Researcher: The target is a MerR-type helix-turn-helix domain from Gammaproteobacteria, and the binder is a 79-residue minibinder.

Target sequence: MKISEFEKVSGLARDTLRYYEKIGILTPPSRGLNGYREYGQAQLEELAFIQKGKEIGFSLSVIKEGYRRYKNLGYFCPEFSEQLHKKRAQLSQRIADDKQAIAEIDKLLGKAGRITHRSR

Starting binder: GLDELEDLMGEEDYEMAYELMIQLLDAIMNGQGEEPMSEEEIRRKVDLLIRMVREKQGKLSPEQERAMRRFFMSVLRSQ

Here is the predicted structure of the unmutated complex.
């Protein structure tokens, strides 16, 4: 497909797609007989991985390294698996922190509209 | 954007500028946390990127600078 169609499918601007190509996160598209970029299955698969990694909250550098190694090996390398474990732990801790913050808000709401002294 | 910049420069000058722009942008992106940037933060980073390009590349025409700014804005807004 042409770059204009790929912009629509990806939701990414042309400049962003060219940036991704340059930094190596997208495989360079083939050139048609007229010299224009032609995007295919390889770029669609790369885009799906990029979008998933961004959705999880990874930086582009983590996504790039994980996908390049995965393409070459056929499985996630130990370094990327470690990044997945670290991200999972970070998200789990954030969930715990948010639950604690909600509990503190609930305590404050119990005191709304009343003047009370805290128990010691 | 890049199409505009490519029209505003000779091929060698464009390729040198593009390599520099990519290097500087990549440095900013690697130092960026996981939180999305505000529009104000994006503008500040783009202003910094433009100054750095000017410092290393030399003088830019106003049109070249605007084209580079559109590129940086587009990439950073999509993150």
């Amino acid at each position: 497909m042409k770059i204009s169609e790929f912009e629509k499918v990806s939701g990414l601007a042309r400049d962003t797609l060219r940036y991704y190509e340059k930094i190596g996160i997208l495989t360079p598209p083939s050139r048609g007989l007229n010299g224009y970029r032609e995007y295919g299955q390889a770029q669609l698969e790369e885009l799906a991985f990029i979008q998933k990694g961004k959705e999880i909250g990874f930086s582009l550098s983590v996504i790039k390294e994980g996908y390049r190694r995965y393409k070459n090996l056929g499985y996630f390398c130990p370094e990327f698996s470690e990044q997945l474990h670290k991200k999972r732990a970070q998200l789990s801790q954030r969930i715990a922190d948010d639950k604690q913050a909600i509990a503190e808000i609930d305590k404050l709401l119990g005191k709304a509209g009343r003047i009370t002294h805290r128990s010691r | 954007g890049l199409d505009e910049l490519e029209d505003l420069m000779g091929e060698e000058d464009y390729e040198m500028a593009y390599e520099l722009m990519i290097q500087l942008l990549d440095a900013i992106m690697n130092g960026q946390g996981e939180e999305p940037m505000s529009e104000e933060e994006i503008r500040r980073k783009v202003d910094l990127l433009i100054r750095m390009v000017r410092e290393k590349q030399g003088k830019l025409s106003p049109e070249q600078e605007r084209a580079m700014r559109r590129f940086f804005m587009s990439v950073l807004r999509s993150q």

What does the site look like?

Modeller: It centres on a target helix carrying R14, D15, T16, R18, Y19, Y20 and K22, with K54 and the stretch from G57 to S61 nearby. All structures and effects on binding here are a model's predictions, and none is a measurement.

Researcher: What does F71Y/S78A/Q79S do? Binder F71 rests on target D15 and Y19, S78 hydrogen-bonds to target T16 and K54, and Q79 to target Y20.

Modeller: Predicted affinity is about the same, so the starting design stays. Y71 keeps only D15, while A78 and S79 make backbone hydrogen bonds to target Y20 and L60. New bonds to target S59 may offset lost ones to R18 and K87.

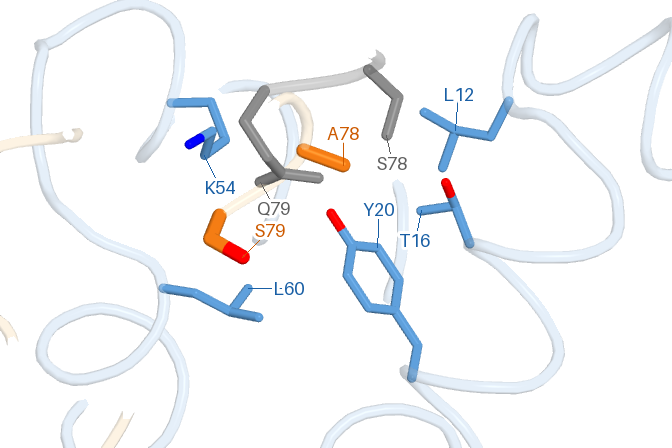
S78A and Q79S near target T16, Y20, K54 and L60, with old side chains gray, new ones orange and target residues blue. Throughout, dashed lines are the polar contacts of just the one model drawn; some don't hold up in repeat predictions, and the text doesn't count them.

Researcher: And L2Q/Q79K? Binder L2 lies against target R18 and bonds to D15 through its backbone, while Q79 bonds to target Y20.

Modeller: That mutant is predicted to bind worse, and the model cannot place it reliably. Glutamine may cover the arginine's aliphatic stem less well than leucine, or the lysine may be repelled by target K54.

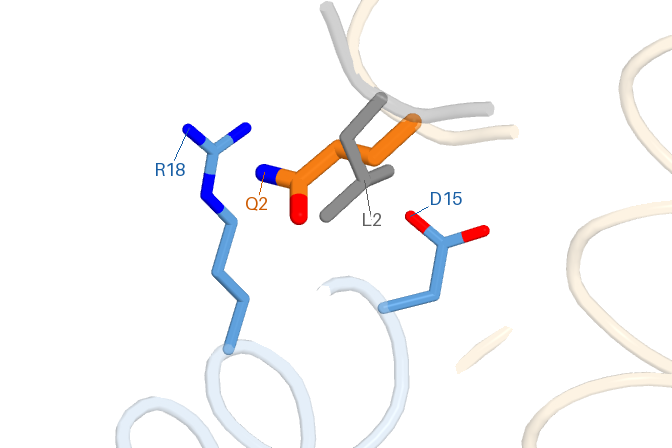
L2Q beside target D15 and R18.

Researcher: L2F/D3Q changes the same leucine, plus binder D3, which forms salt bridges with target R14 and R18.

Modeller: It is expected to reduce affinity, again with an uncertain binding mode. A neutral glutamine cannot balance two arginines, which is a plausible cause, though the larger ring at position 2 may contribute.

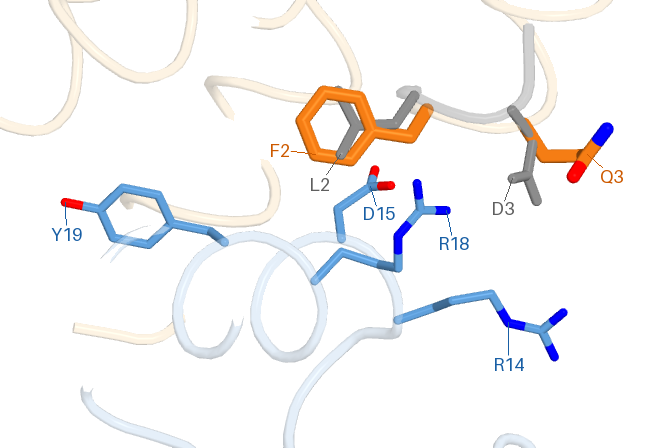
L2F and D3Q with target R14, D15, R18 and Y19.

Researcher: What about N30L/E34H? Binder N30 only grazes target S61, and E34, in a loop, pairs with target K87.

Modeller: A predicted loss. L30 finds no lasting partner, and H34 merely brushes target F58, S59, V62 and Q83. The salt bridge is gone, but an unpartnered hydrophobic leucine could equally be the cost.

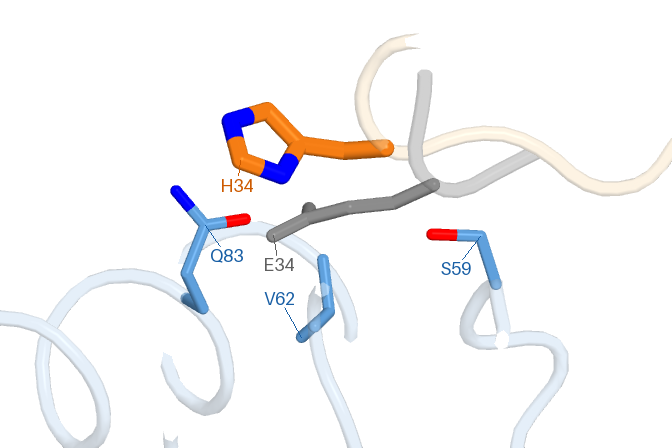
E34H near target S59, V62 and Q83.

Researcher: In D26E/E34W/F71I, binder D26 starts out hydrogen-bonded to target Y19, E34 paired with K87, and F71 against D15 and Y19.

Modeller: Predicted affinity is far lower, and no dependable complex emerges. Two contacts with target Y19 are altered at once, by a longer acid and by loss of a flat ring. The loop may also lack room for tryptophan.

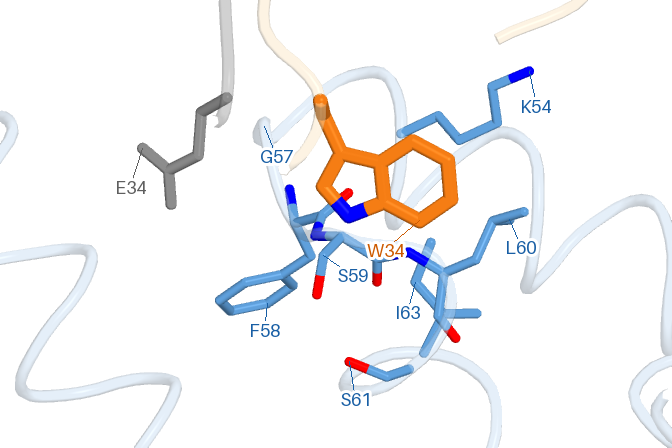
E34W among target K54, G57, F58, S59, L60, S61 and I63.

Researcher: How does I22V/L48E fare? Binder I22 sits against target Y19 and K22, while L48, in the third helix, has no regular target contact.

Modeller: It is predicted to bind more tightly and becomes the current lead. V22 keeps both partners, E48 stays off the target, and binder L2 now also leans on target D15. A smaller side chain may let the helix settle better, or the added acid may suit a basic site; the contacts don't decide it.

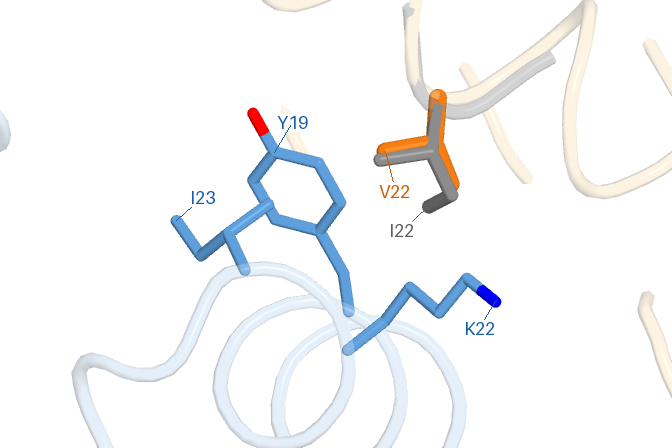
I22V beside target Y19, K22 and I23.

Researcher: On that lead, consider E19D/S74M. Binder E19 forms a salt bridge with target K22, and S74 hydrogen-bonds to target T16.

Modeller: Predicted affinity is essentially unchanged, so neither change is kept. The shorter D19 still reaches K22. M74 trades the T16 bonds for contact with target A13, and binder Q79 gains a bond to K54, perhaps an even exchange.

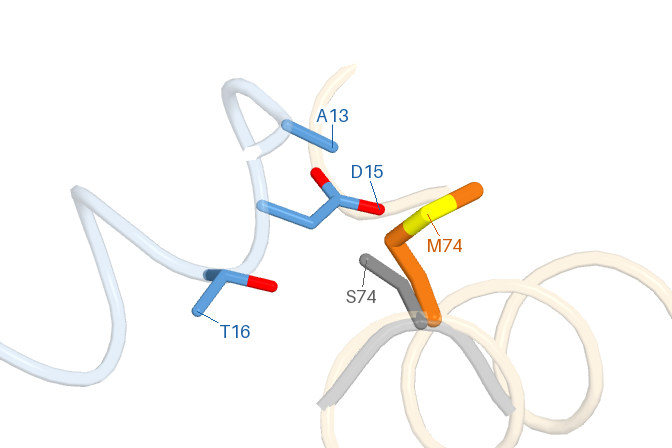
S74M near target A13, D15 and T16.

Researcher: What about D3T/L25Y? Binder D3 pairs with target R14 and R18, and L25 presses against target Y19.

Modeller: This is a large predicted loss, with no trustworthy placement. Threonine gives up the charge, and a tyrosine may crowd Y19 where leucine fits. Either could be responsible.

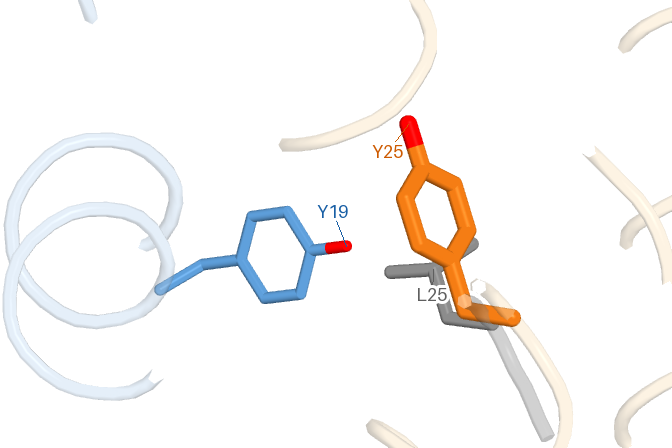
L25Y next to target Y19.

Researcher: L25W/E34Y/F71M replaces binder L25 and F71, both touching target Y19, along with E34, the partner of target K87.

Modeller: It is predicted to bind far more weakly, and its position is unresolved. A bulky indole and a flexible methionine probably spoil the fit around Y19, though the loop tyrosine may share the blame.

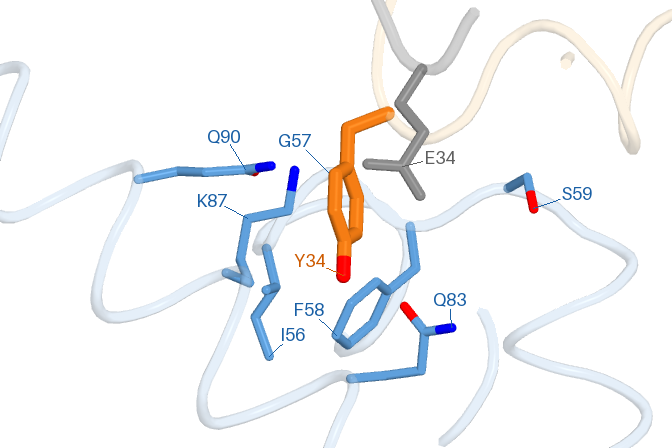
E34Y near target G57, F58, S59, Q83, K87 and Q90.

Researcher: And E34D/F71P? Again these are the binder's link to target K87 and its ring against target D15 and Y19.

Modeller: The mutant is expected to reduce affinity sharply, and the model settles on no clear arrangement. Aspartate keeps the charge, so proline is the likelier cause: it removes the ring and lacks the backbone NH that the fourth helix needs.

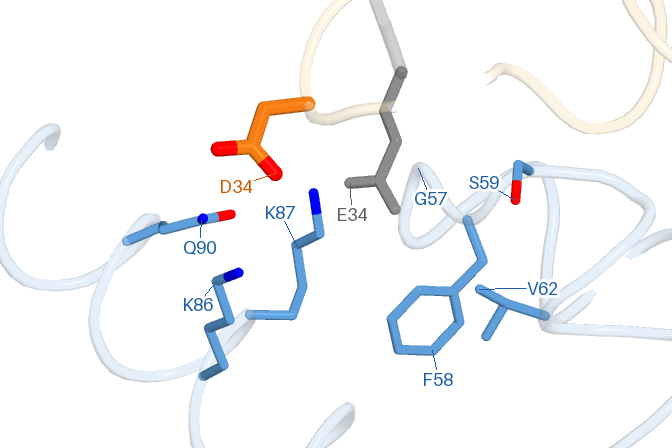
E34D near target F58, S59, K86, K87 and Q90.

Researcher: Take Y18I/V22Q. Binder Y18 hydrogen-bonds to the backbone of target R18 and lies along K22, while V22 touches target Y19 and K22.

Modeller: Predicted affinity is much lower. The binder shifts: I18 and Q22 make backbone bonds to target Y19, and binder E15 pairs with K22, but L2 loses target D15 and D3 loses R14. The tyrosine and the small nonpolar valine may together hold the first helix in register.

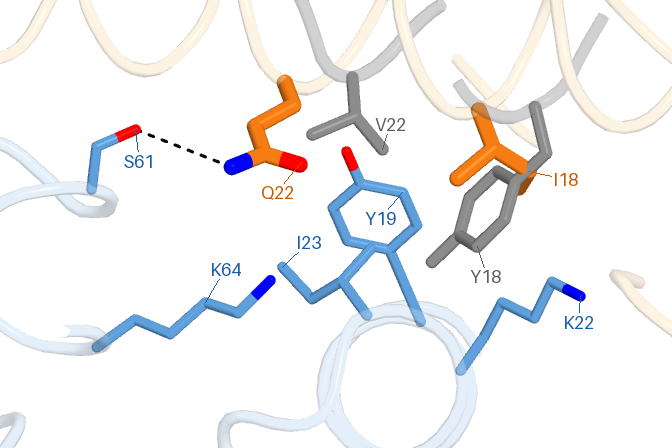
Y18I and V22Q with target Y19, K22, I23, S61 and K64.

Researcher: What happens with V22Y/R70K? Binder V22 meets target Y19 and K22, and R70 just skims target D15.

Modeller: It is predicted to bind worse. Y22 and K70 keep the same neighbours, yet packing is lost between binder L2 and target D15, and between binder M29 and target L60. The larger ring may prop the two surfaces apart.

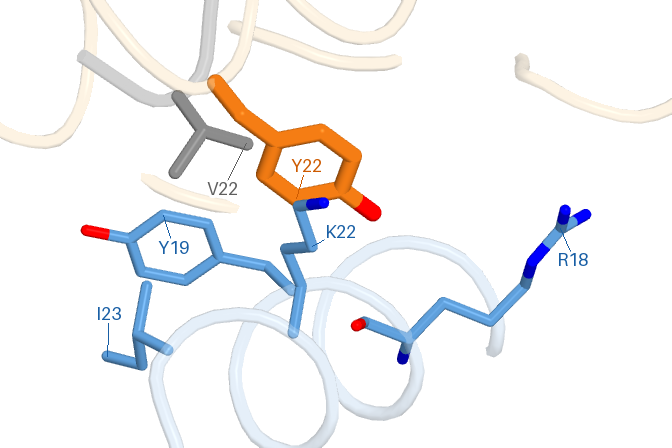
V22Y beside target R18, Y19, K22 and I23.

Researcher: How about D26T/M29L/S74T? Binder D26 hydrogen-bonds to target Y19, M29 touches Y19 and L60, and S74 bonds to target T16.

Modeller: This is expected to enhance affinity, and all three changes join the current lead. T26 keeps the bond to Y19, L29 contacts Y19 without L60, and T74 rests on target D15. Less flexible side chains, and a neutral partner for Y19, may cost less to bury, but no single change can take the credit.

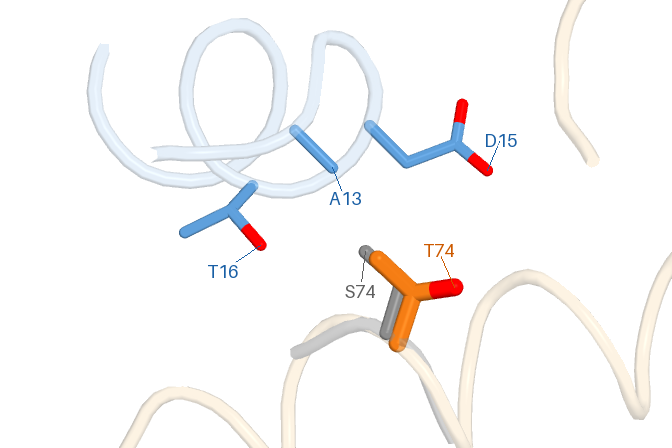
S74T near target A13, D15 and T16.

Researcher: From there, what does L29W/N30R/Q79F do? Binder L29 touches target Y19, N30 grazes S61, and Q79 bonds to Y20.

Modeller: Predicted affinity is lower. W29 bonds to target Y19 and spreads over I23, S61 and K64, F79 meets Y19 and L60, and R30 has no stable partner. However, binder F71 loses Y19 and S78 loses T16, so the new bulk seems to displace useful contacts.

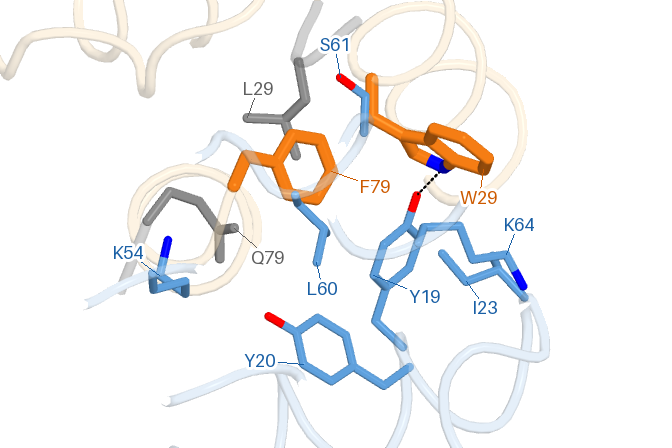
Q79F and L29W among target Y19, Y20, I23, K54, L60, S61 and K64.

Researcher: And G1D/D3N/Q79F? Binder G1 is in faint contact with target D15, D3 pairs with R14 and R18, and Q79 bonds to Y20.

Modeller: The result is a predicted loss. D1 stays marginal, N3 keeps only a hydrogen bond to target R18, and F79 lies against Y20, K54 and L60. Binder E6 and Y18 also lose their bonds to R18, suggesting that extra packing does not repay weaker pairing with the arginines.

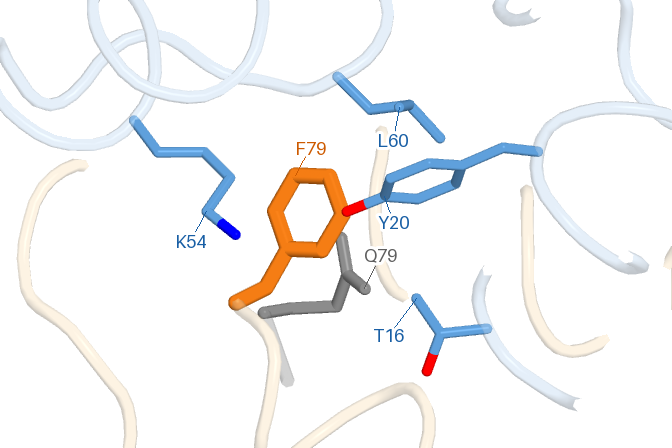
Q79F near target T16, Y20, K54 and L60.

Researcher: What about N30D/E34G? Binder N30 is at the fringe of target S61, and E34 has the salt bridge to K87.

Modeller: The mutant is predicted to bind better and becomes the current lead. D30 still grazes S61, and G34 only brushes target G57, F58 and S59, so the salt bridge appears dispensable. The contacts don't explain the gain, although glycine may let the loop relax beside the target.

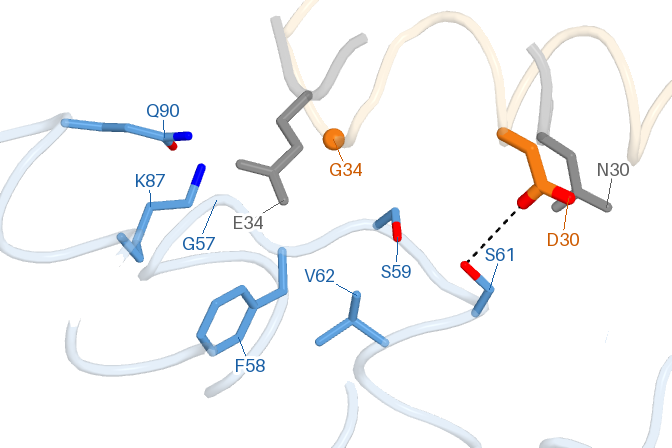
E34G and N30D near target G57, F58, S59, S61 and K87.

Researcher: Consider G1H/V22E. Binder G1 hardly reaches target D15, while V22 sits on Y19 and K22.

Modeller: Predicted affinity is far lower, without a credible docked position. Although target K22 is positive, valine's role here is nonpolar packing, and burying a carboxylate against Y19 is probably costly. The histidine's share is unknown.

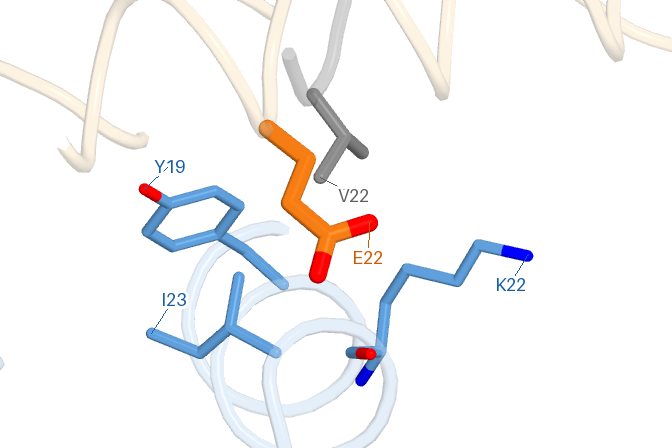
V22E beside target Y19, K22 and I23.

Researcher: How does G33N/V75S/S78Y fare? Binder G33 skims target G57 and S59, V75 touches Y19, and S78 bonds to T16 and K54.

Modeller: It is predicted to bind much worse, and the model is unsure where it sits. Serine removes nonpolar cover from Y19, and tyrosine may be too large for the space by T16. Asparagine could also restrict the loop.

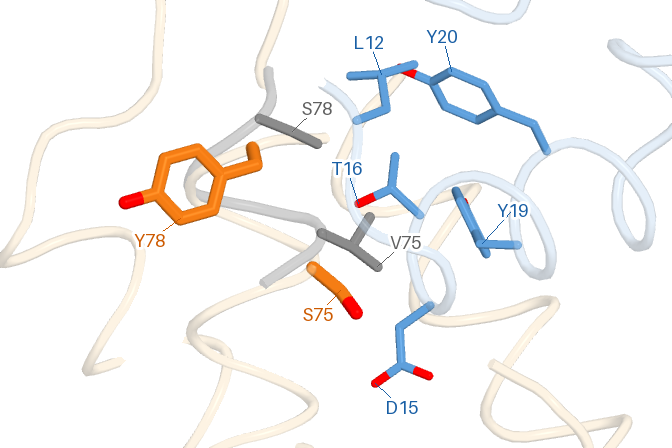
S78Y and V75S with target L12, D15, T16, Y19 and Y20.

Researcher: And L25F/L29I? Both binder leucines lie against target Y19.

Modeller: That is expected to reduce affinity. Both replacements still touch Y19, and I29 adds target L60, so the contacts give no clear reason. Leucine's shape may simply fit better, and beta-branched isoleucine is less favorable in a helix.

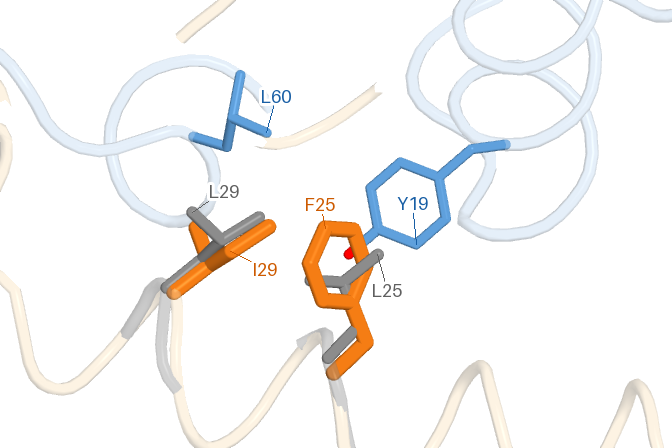
L29I and L25F beside target Y19 and L60.

Researcher: Which design comes out best overall?

Modeller: The one carrying I22V/D26T/M29L/N30D/E34G/L48E/S74T. It is predicted to bind far more tightly than the starting design, and the model is confident about its interface.

Final binder: GLDELEDLMGEEDYEMAYELMVQLLTAILDGQGGEPMSEEEIRRKVDELIRMVREKQGKLSPEQERAMRRFFMTVLRSQ

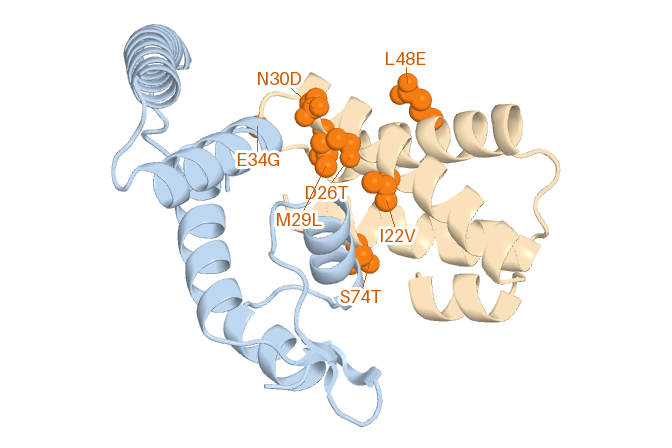
The final complex, with the target pale blue, the binder pale orange and side chains that differ from the start as orange spheres.

Researcher: So what does this target want from a binder?

Modeller: The predictions favor a close fit around target Y19, made by binder V22, L25, L29, F71 and V75, with a hydrogen bond from T26. They favor small and nonpolar at 22, leucine at 25 and 29, and an aromatic ring at 71.

Around that core, they favor an acid at binder position 3 for target R14 and R18, another at 19 for K22, and Y18 bonding to the backbone of target R18. Binder L2 and T74 cover target D15, a small residue at 78 fits by T16, and Q79 bonds to Y20. Glycine at 34 serves without any salt bridge.

They disfavor larger rings at 22, 25 and 29, polar residues at 22 or 75, a neutral residue at 3, bulk at 34, 78 or 79, and proline in the fourth helix. Since every mutant combines several changes, these preferences are inferred from patterns across them.